A minibinder against the ribonuclease P protein of Bacteroidales

The starting design was a 74-residue minibinder that lay with one strand paired to a strand of its target, the protein component of ribonuclease P from Bacteroidales, and with its helices against the neighbouring surface. All structures and binding effects described here came from computation, and none was measured.

Target sequence: MENDMNIFADRNTFRKAEHLCLKRDLDTLFAEGKSFVCFPFRITYRFCERDGAPAKIVVIAQKKRFKRAYQRVELRRLMRESYRVNKHPLVSELINKNVGMHIAFVYVDQKIEPYAFFDKKMKLAITKLNAIVAEK

Starting binder: DLLERFYSKPHELPYEGKNGESFTFIYRPSPNGIYPKPIPYEEGKEPSEETIREGREELRDMIEDILEYAKENQ

Here is the predicted structure of the unmutated complex.
């Protein structure tokens, strides 16, 4: 727990263990998860038993919305960066509750916004997720 | 079955739009479509028609994604 807070909550890092990448986990998330929209993100989440990192996330830029690969790469970078710097209250609450969470962020805007917009909206989205965790 | 559960009950989509307006869609999907009902969080705080329209489009896209995912994976 002490090391968990230092590793996952107190740093602006985004480690491999925080990536939601296993097909089984993604299948379960989309089959069982709950969703909400906090523009420009559609967020799907589910609680889980911790397996290393308290939170594991995936960011999604859909080809149907952005046809060019460089656009999708940039969108994923913006989402990951804004998550990395804003995640701390959510990760702290998960550690304190001793529960894990899997989260997907889908970008639903029609244009690529500046980073300041991503930072502001990701902070709001994390606040909503933190409130969900607090009520668990 | 994912689709069986999806069609068997009402669902919620909490929604915060581009202009910051917030509400919740209540919807019950069927093979014939959906008819989402926007529910404001506070009396007198009705979302604008533009935000409701924006949200209906996103809800449709989300449901299409769910159905496509279910088809491709089972």
């Amino acid at each position: 727990m002490e090391n968990d807070m230092n590793i996952f909550a107190d740093r602006n890092t985004f480690r491999k263990a925080e990536h939601l990448c296993l097909k089984r986990d993604l299948d379960t998330l989309f089959a069982e998860g709950k969703s909400f929209v906090c523009f420009p993100f559609r967020i799907t989440y589910r609680f889980c038993e911790r397996d290393g990192a308290p939170a594991k996330i995936v960011v999604i830029a859909q080809k149907k919305r952005f046809k060019r690969a460089y656009q999708r790469v940039e969108l994923r970078r913006l989402m990951r960066e804004s998550y990395r710097v804003n995640k701390h209250p959510l990760v702290s609450e998960l550690i304190n509750k001793n529960v894990g969470m899997h989260i997907a962020f889908v970008y639903v805007d029609q244009k690529i916004e500046p980073y300041a917009f991503f930072d502001k909206k990701m902070k709001l989205a994390i606040t909503k997720l933190n409130a969900i965790v607090a009520e668990k | 079955d994912l689709l069986e559960r999806f069609y068997s009950k009402p669902h919620e989509l909490p929604y915060e739009g581009k202009n910051g307006e917030s509400f919740t869609f209540i919807y019950r999907p069927s093979p014939n479509g959906i008819y989402p009902k926007p529910i404001p969080y506070e009396e007198g705080k009705e979302p604008s028609e533009e935000t409701i329209r924006e949200g209906r489009e996103e809800l449709r896209d989300m449901i299409e994604d769910i159905l496509e995912y279910a088809k491709e994976n089972q």

Binder residues L13 to E16 ran along target S35 to F39. On the binder's second helix, E58, D61 and D65 faced a basic patch of target R42, K64 and R65, while Y69 rested on target D27 and F30. Each variant was built on the best design so far, called the reference, and compared with it. All substitutions were in the binder.

The first variant was E16->I/E54->D. E16 had formed salt bridges with target K121 and K128, and E54 had grazed target F39. The pair was predicted to be harmless, though no improvement, and was not kept. I16 lost the salt bridges but retained the backbone hydrogen bonds to target V37 and F39 and the packing on C38, while D54 made no steady contact. The backbone at position 16 apparently mattered more than the charge.

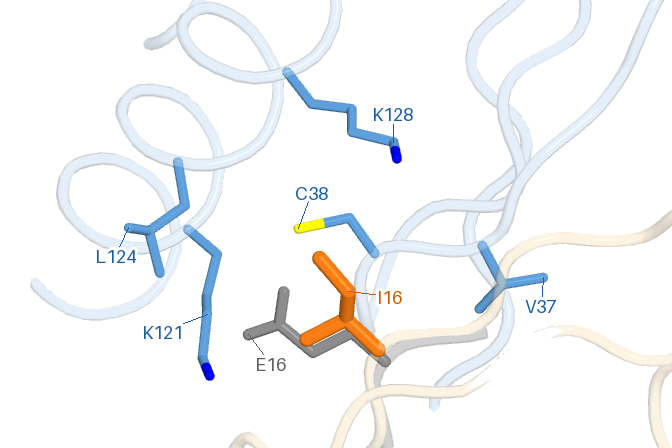
E16->I beside target V37, C38, K121 and K128, with the old side chain gray, the new one orange and target residues blue. Only one of the repeated predictions is pictured each time, with dashes for its possible hydrogen bonds; the text follows the consensus of the predictions, so the two can differ.

K18->W/E58->Y replaced a lysine resting on target F39 and a glutamate bridging target R42 and R65. Predicted affinity was far lower, and no reliable binding arrangement emerged. Removing an acid from the basic patch was a plausible cause, although either bulky ring might have crowded the interface.

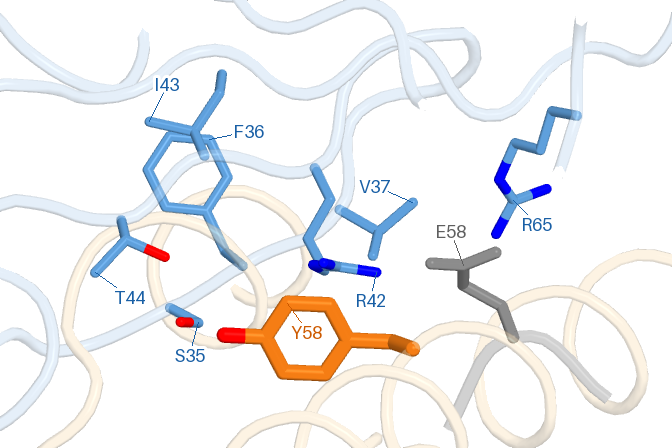
E58->Y overlaid on the reference pose, near target R42 and R65.

In P14->D/Y15->R, the original proline had packed on target F36 and the tyrosine on V37. Computed binding fell sharply, leaving the binder's placement uncertain. Charged side chains were probably ill suited to these nonpolar partners, but the two effects could not be separated.

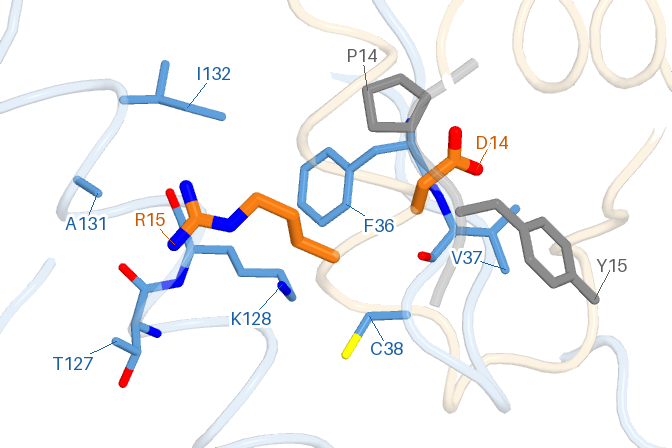
P14->D/Y15->R overlaid on the reference pose, near target F36 and V37.

H11->R/D61->N changed a histidine with no steady target contact and an aspartate paired with target R65. This variant was predicted to bind more tightly and became the reference. R11 hydrogen-bonded to the backbone of target A31 and G33, whereas N61 only brushed the basic patch. Binder R5 also settled on target A31 and E32. Arginine is long and a good donor to backbone carbonyls, which suggested that its new bonds outweighed the lost salt bridge, though neither substitution was tested alone.

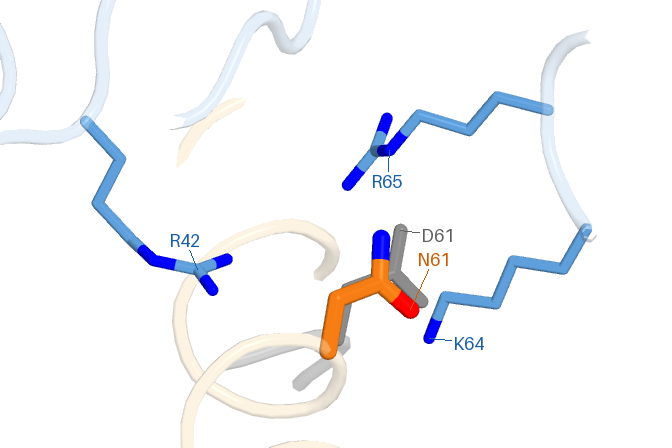
D61->N beside target R42, K64 and R65.

L2->V/P14->F/E16->M altered a leucine on target D27 and A31, the proline on F36 and the glutamate paired with K128. Predicted affinity was essentially unchanged, and the reference stood. V2 kept the same partners, F14 packed on target F36 and K128, and M16 lay on C38 without a salt bridge. Binder L13 lost touch with target V37, but the backbone pairing survived, which probably explained the tolerance.

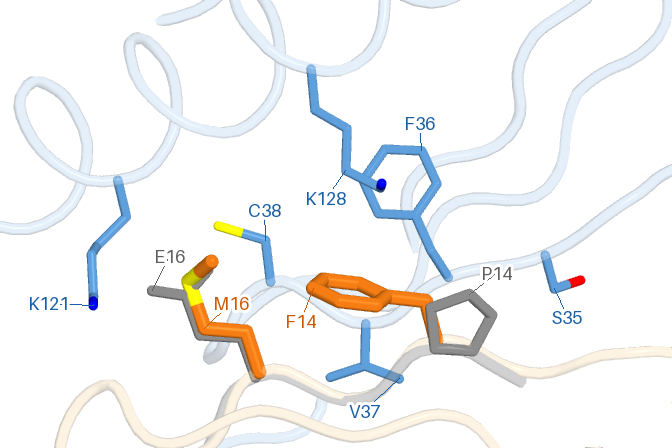
P14->F/E16->M beside target F36, C38 and K128.

Before R5->H/E54->M, the arginine had packed on target A31 and formed a salt bridge with E32, and the glutamate had skimmed F39. The combination was predicted to be harmful. H5 scarcely reached A31, and binder R11 lost its bond to that residue. M54 packed on target F39 and binder K18 paired with target E113, but these gains seemed insufficient. Histidine, shorter and mostly neutral, was probably a poor stand-in for arginine beside an acid.

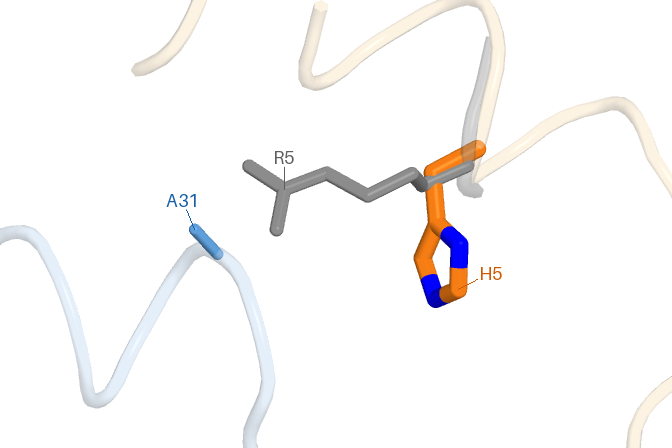
R5->H near target A31, with the earlier binder overlaid on the new pose.

L2->F/L13->K/D65->N touched three regions: L2 had rested on target D27 and A31, L13 had covered S35 to V37, and D65 had bridged R42 and K64. The variant was predicted to bind far more weakly and had no dependable docking position. A charge in place of the strand leucine and a neutral amide at the basic patch were both plausible liabilities.

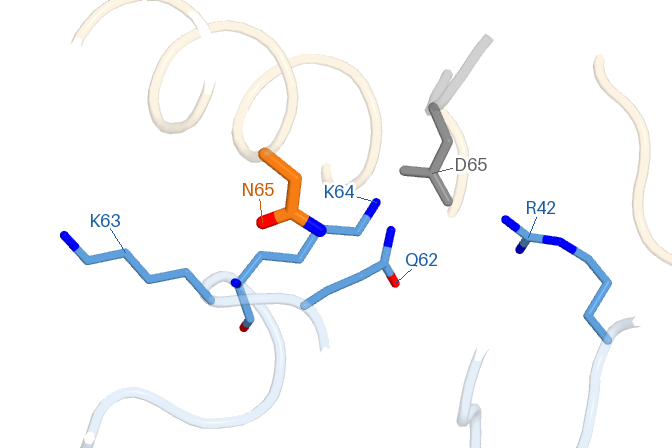
D65->N overlaid on the reference pose, near target R42, Q62 and K64.

L13->K/E16->M/K18->E changed the same leucine, along with the binder's partners for target K128 and F39. Again computed binding dropped steeply, and the complex could not be modelled with confidence. M16 had been tolerated earlier, so suspicion fell on K13, shared with the preceding variant, although the charge reversal at 18 may have contributed.

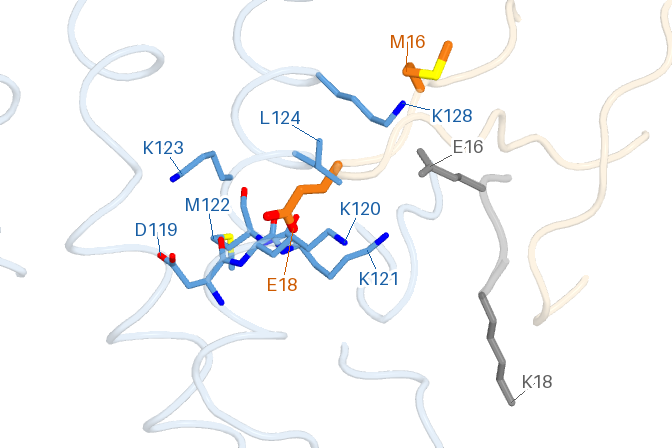
E16->M/K18->E overlaid on the reference pose, near target K121 and K128.

F6->H/G17->N involved peripheral residues, F6 lightly touching target F30 and A31, and G17 lightly touching F39. Predicted affinity was much lower. The new residues made the same faint contacts, and only a backbone hydrogen bond between binder N73 and target K23 disappeared. The contacts did not explain so large a loss.

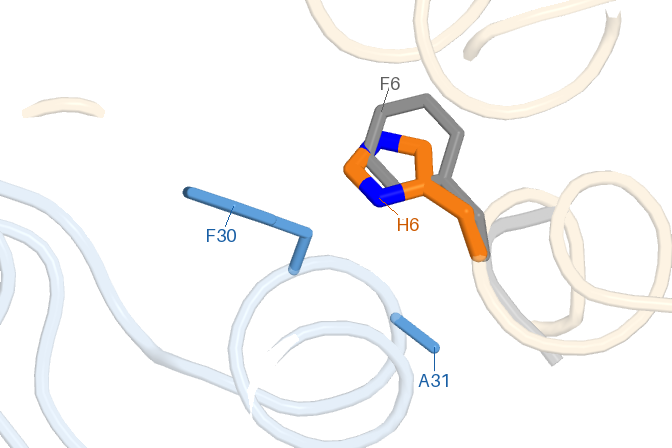
F6->H beside target F30 and A31.

G17->S/F25->L replaced that glycine by target F39 and a second-strand phenylalanine with no steady target contact. The pair was predicted to be helpful and was carried forward. Neither residue gained a partner, but neighbouring K18 now packed on target F117 and formed a salt bridge with E113, despite lying near the like charge of K111. The benefit may have been indirect, through the positioning of the binder's loop.

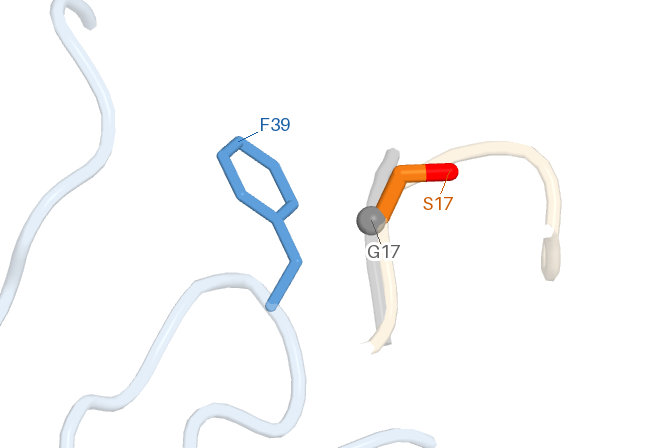
G17->S beside target F39.

R5->K/R11->Y/E12->Y removed the arginines that engaged target A31, E32 and G33, and a glutamate at the edge of S35. Computed binding went down a long way. The binder shifted, K5 had no steady partner, Y11 hydrogen-bonded to target S35 instead, and Y12 only grazed it. Binder L2 and K18 also lost packing on target D27 and F117. The arginines seemed to help fix the binder's position, and positive charge alone did not preserve the contacts at position 5.

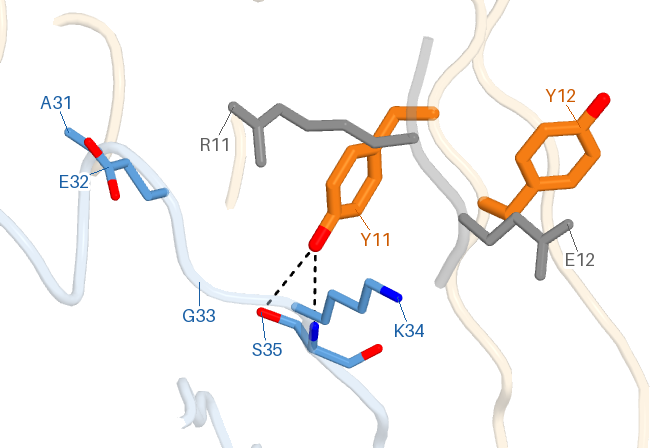
R11->Y/E12->Y beside target A31, G33 and S35.

In R11->L/L13->Y/E16->Q, the outgoing residues had bonded to the backbone of target A31 and G33, packed on S35 and F36, and paired with K128, respectively. The set was predicted to be very harmful, and no convincing complex formed. Leucine could not supply the arginine's side-chain hydrogen bonds, and tyrosine may have been too large at 13. Given the earlier tolerance at 16, glutamine was the least likely cause.

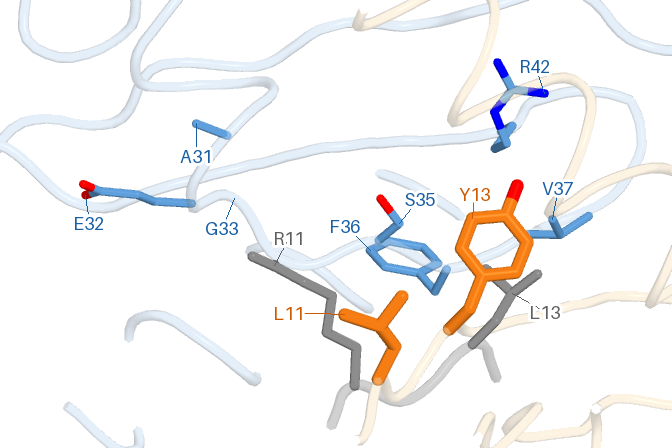
R11->L/L13->Y overlaid on the reference pose, near target A31, G33, S35 and F36.

P14->I/S22->E exchanged the proline on target F36 and a serine with no steady contact. Computed binding held about level, so the reference was retained. I14 still packed on F36 and added a backbone hydrogen bond to target S35, using an amide hydrogen that proline lacks. E22 formed a salt bridge with target K128. These additions brought no clear gain, perhaps because exposed polar groups give up bonds to water when they pair.

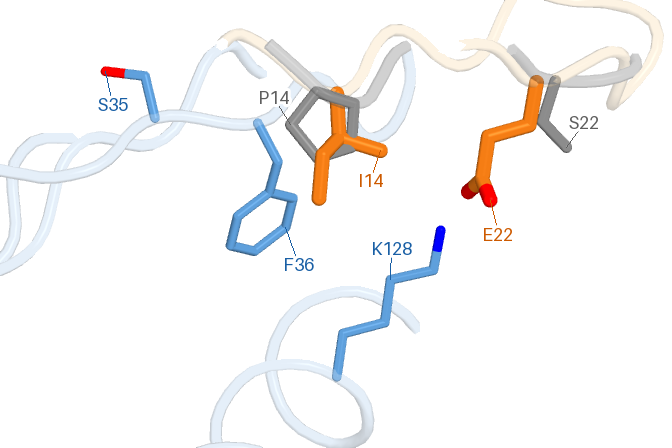
P14->I/S22->E beside target S35, F36 and K128.

S22->P/F23->G altered second-strand residues that had no steady hold on the target. The variant was predicted to bind much more weakly, with no trustworthy placement. Lost contacts could not account for this. Proline and glycine both tend to destabilize strands, so the sheet supporting the binding strand may have been disturbed.

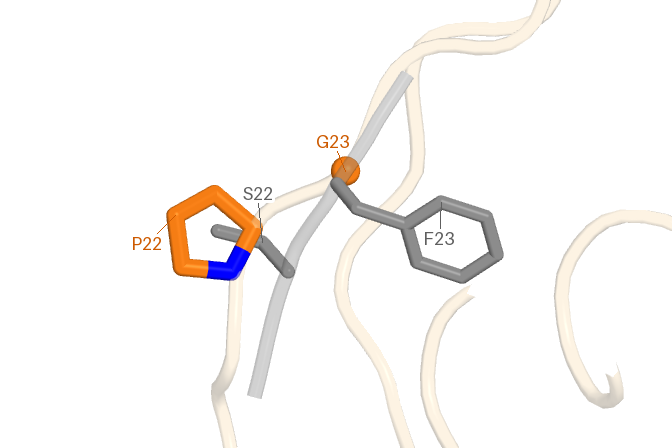
S22->P/F23->G, with no target residue close enough to be drawn.

For L2->S/D65->M/Y69->F, the leucine had lain on target D27 and A31, the aspartate had engaged R42, K64 and Q62, and the tyrosine had hydrogen-bonded to D27. Predicted affinity was lower. S2 hardly touched A31, M65 traded its polar partners for packing on target F30 and V106, and F69 kept the ring contacts without the hydrogen bond. Binder N61 and E64 picked up target K64, but the new interactions apparently did not repay the losses.

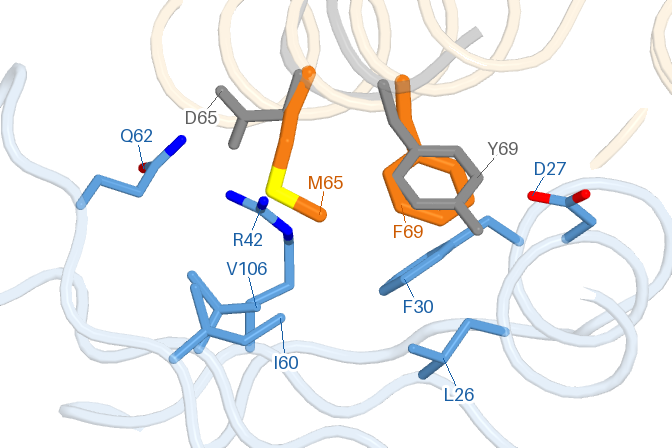
D65->M/Y69->F beside target L26, D27, F30, R42 and V106.

P14->I/S17->D/N19->D changed the proline on target F36, the serine skimming F39 and a loop asparagine without a steady partner. Computed binding went down. I14 behaved as before and the aspartates gained no partners, while binder K18 lost its contacts with target E113 and F117. Flanking that lysine with acids may have diverted it or reshaped the loop.

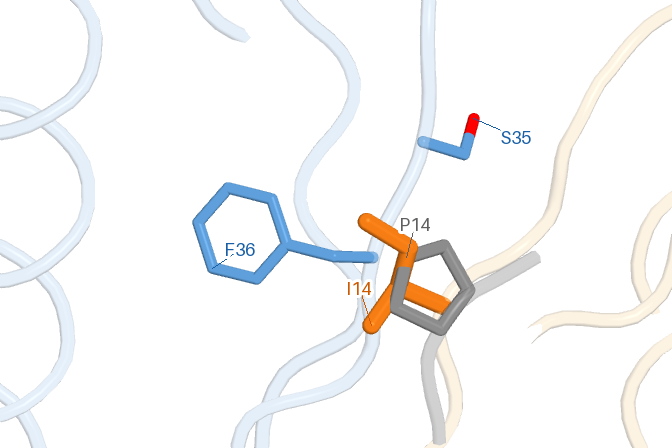
P14->I beside target S35 and F36.

L2->M/N19->D/I63->Y replaced the leucine on target D27 and A31 and two residues lacking steady target contacts. It was predicted to bind more tightly and became the reference. M2 kept the leucine's partners and also reached target F30, plausibly through its longer, flexible side chain. D19 and Y63 made no steady contact, though indirect contributions remained possible. K18 still paired with target E113, which pointed to D17, alone or together with D19, as the earlier difficulty.

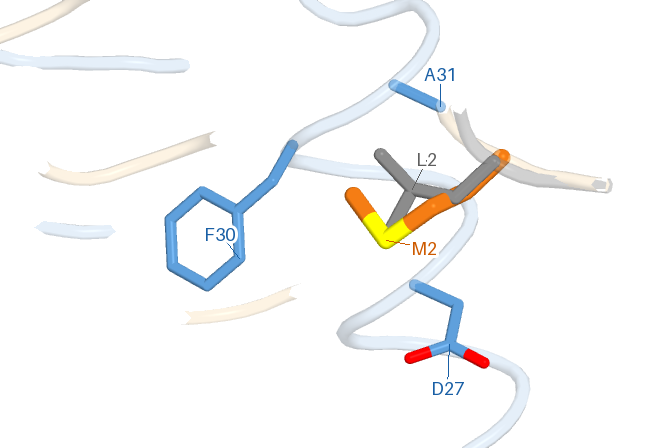
L2->M beside target D27, F30 and A31.

This design was the best overall, with predicted affinity far higher than at the start and a confidently modelled interface. It carried L2->M/H11->R/G17->S/N19->D/F25->L/D61->N/I63->Y.

Final binder: DMLERFYSKPRELPYESKDGESFTLIYRPSPNGIYPKPIPYEEGKEPSEETIREGREELRNMYEDILEYAKENQ

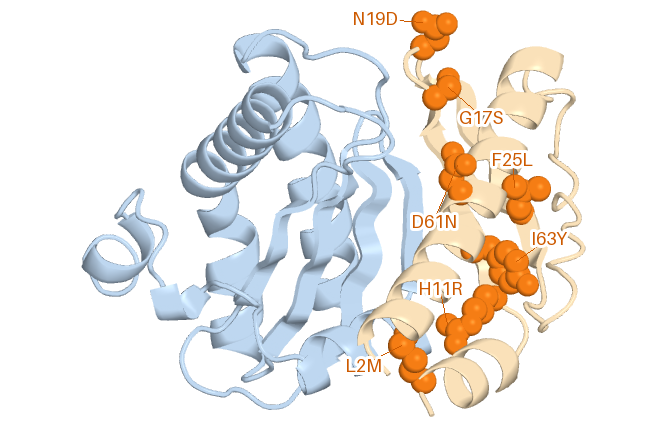
The final complex, with the target pale blue, the binder pale orange and side chains that differ from the start as orange spheres.

The predictions favored a binder whose strand paired with target V37 and F39, with leucine at 13, a nonpolar residue at 14 and tyrosine retained at 15. Position 16 accepted glutamate, isoleucine or methionine. Around target D27 to G33, they favored a nonpolar side chain such as methionine at binder position 2, arginines at 5 and 11, and tyrosine at 69. Acids at binder positions 58 and 65 suited the target's basic patch, whereas the acid at 61 was dispensable. Serine at 17 and lysine at 18 suited the region near target F39 and E113.

The predictions disfavored charges at binder positions 13 to 15, asparagine or aspartate at 17, histidine at 6, loss of the two arginines or the acids at 58 and 65, and proline with glycine in the second strand. Because every variant combined substitutions, these preferences for individual positions remained inferences.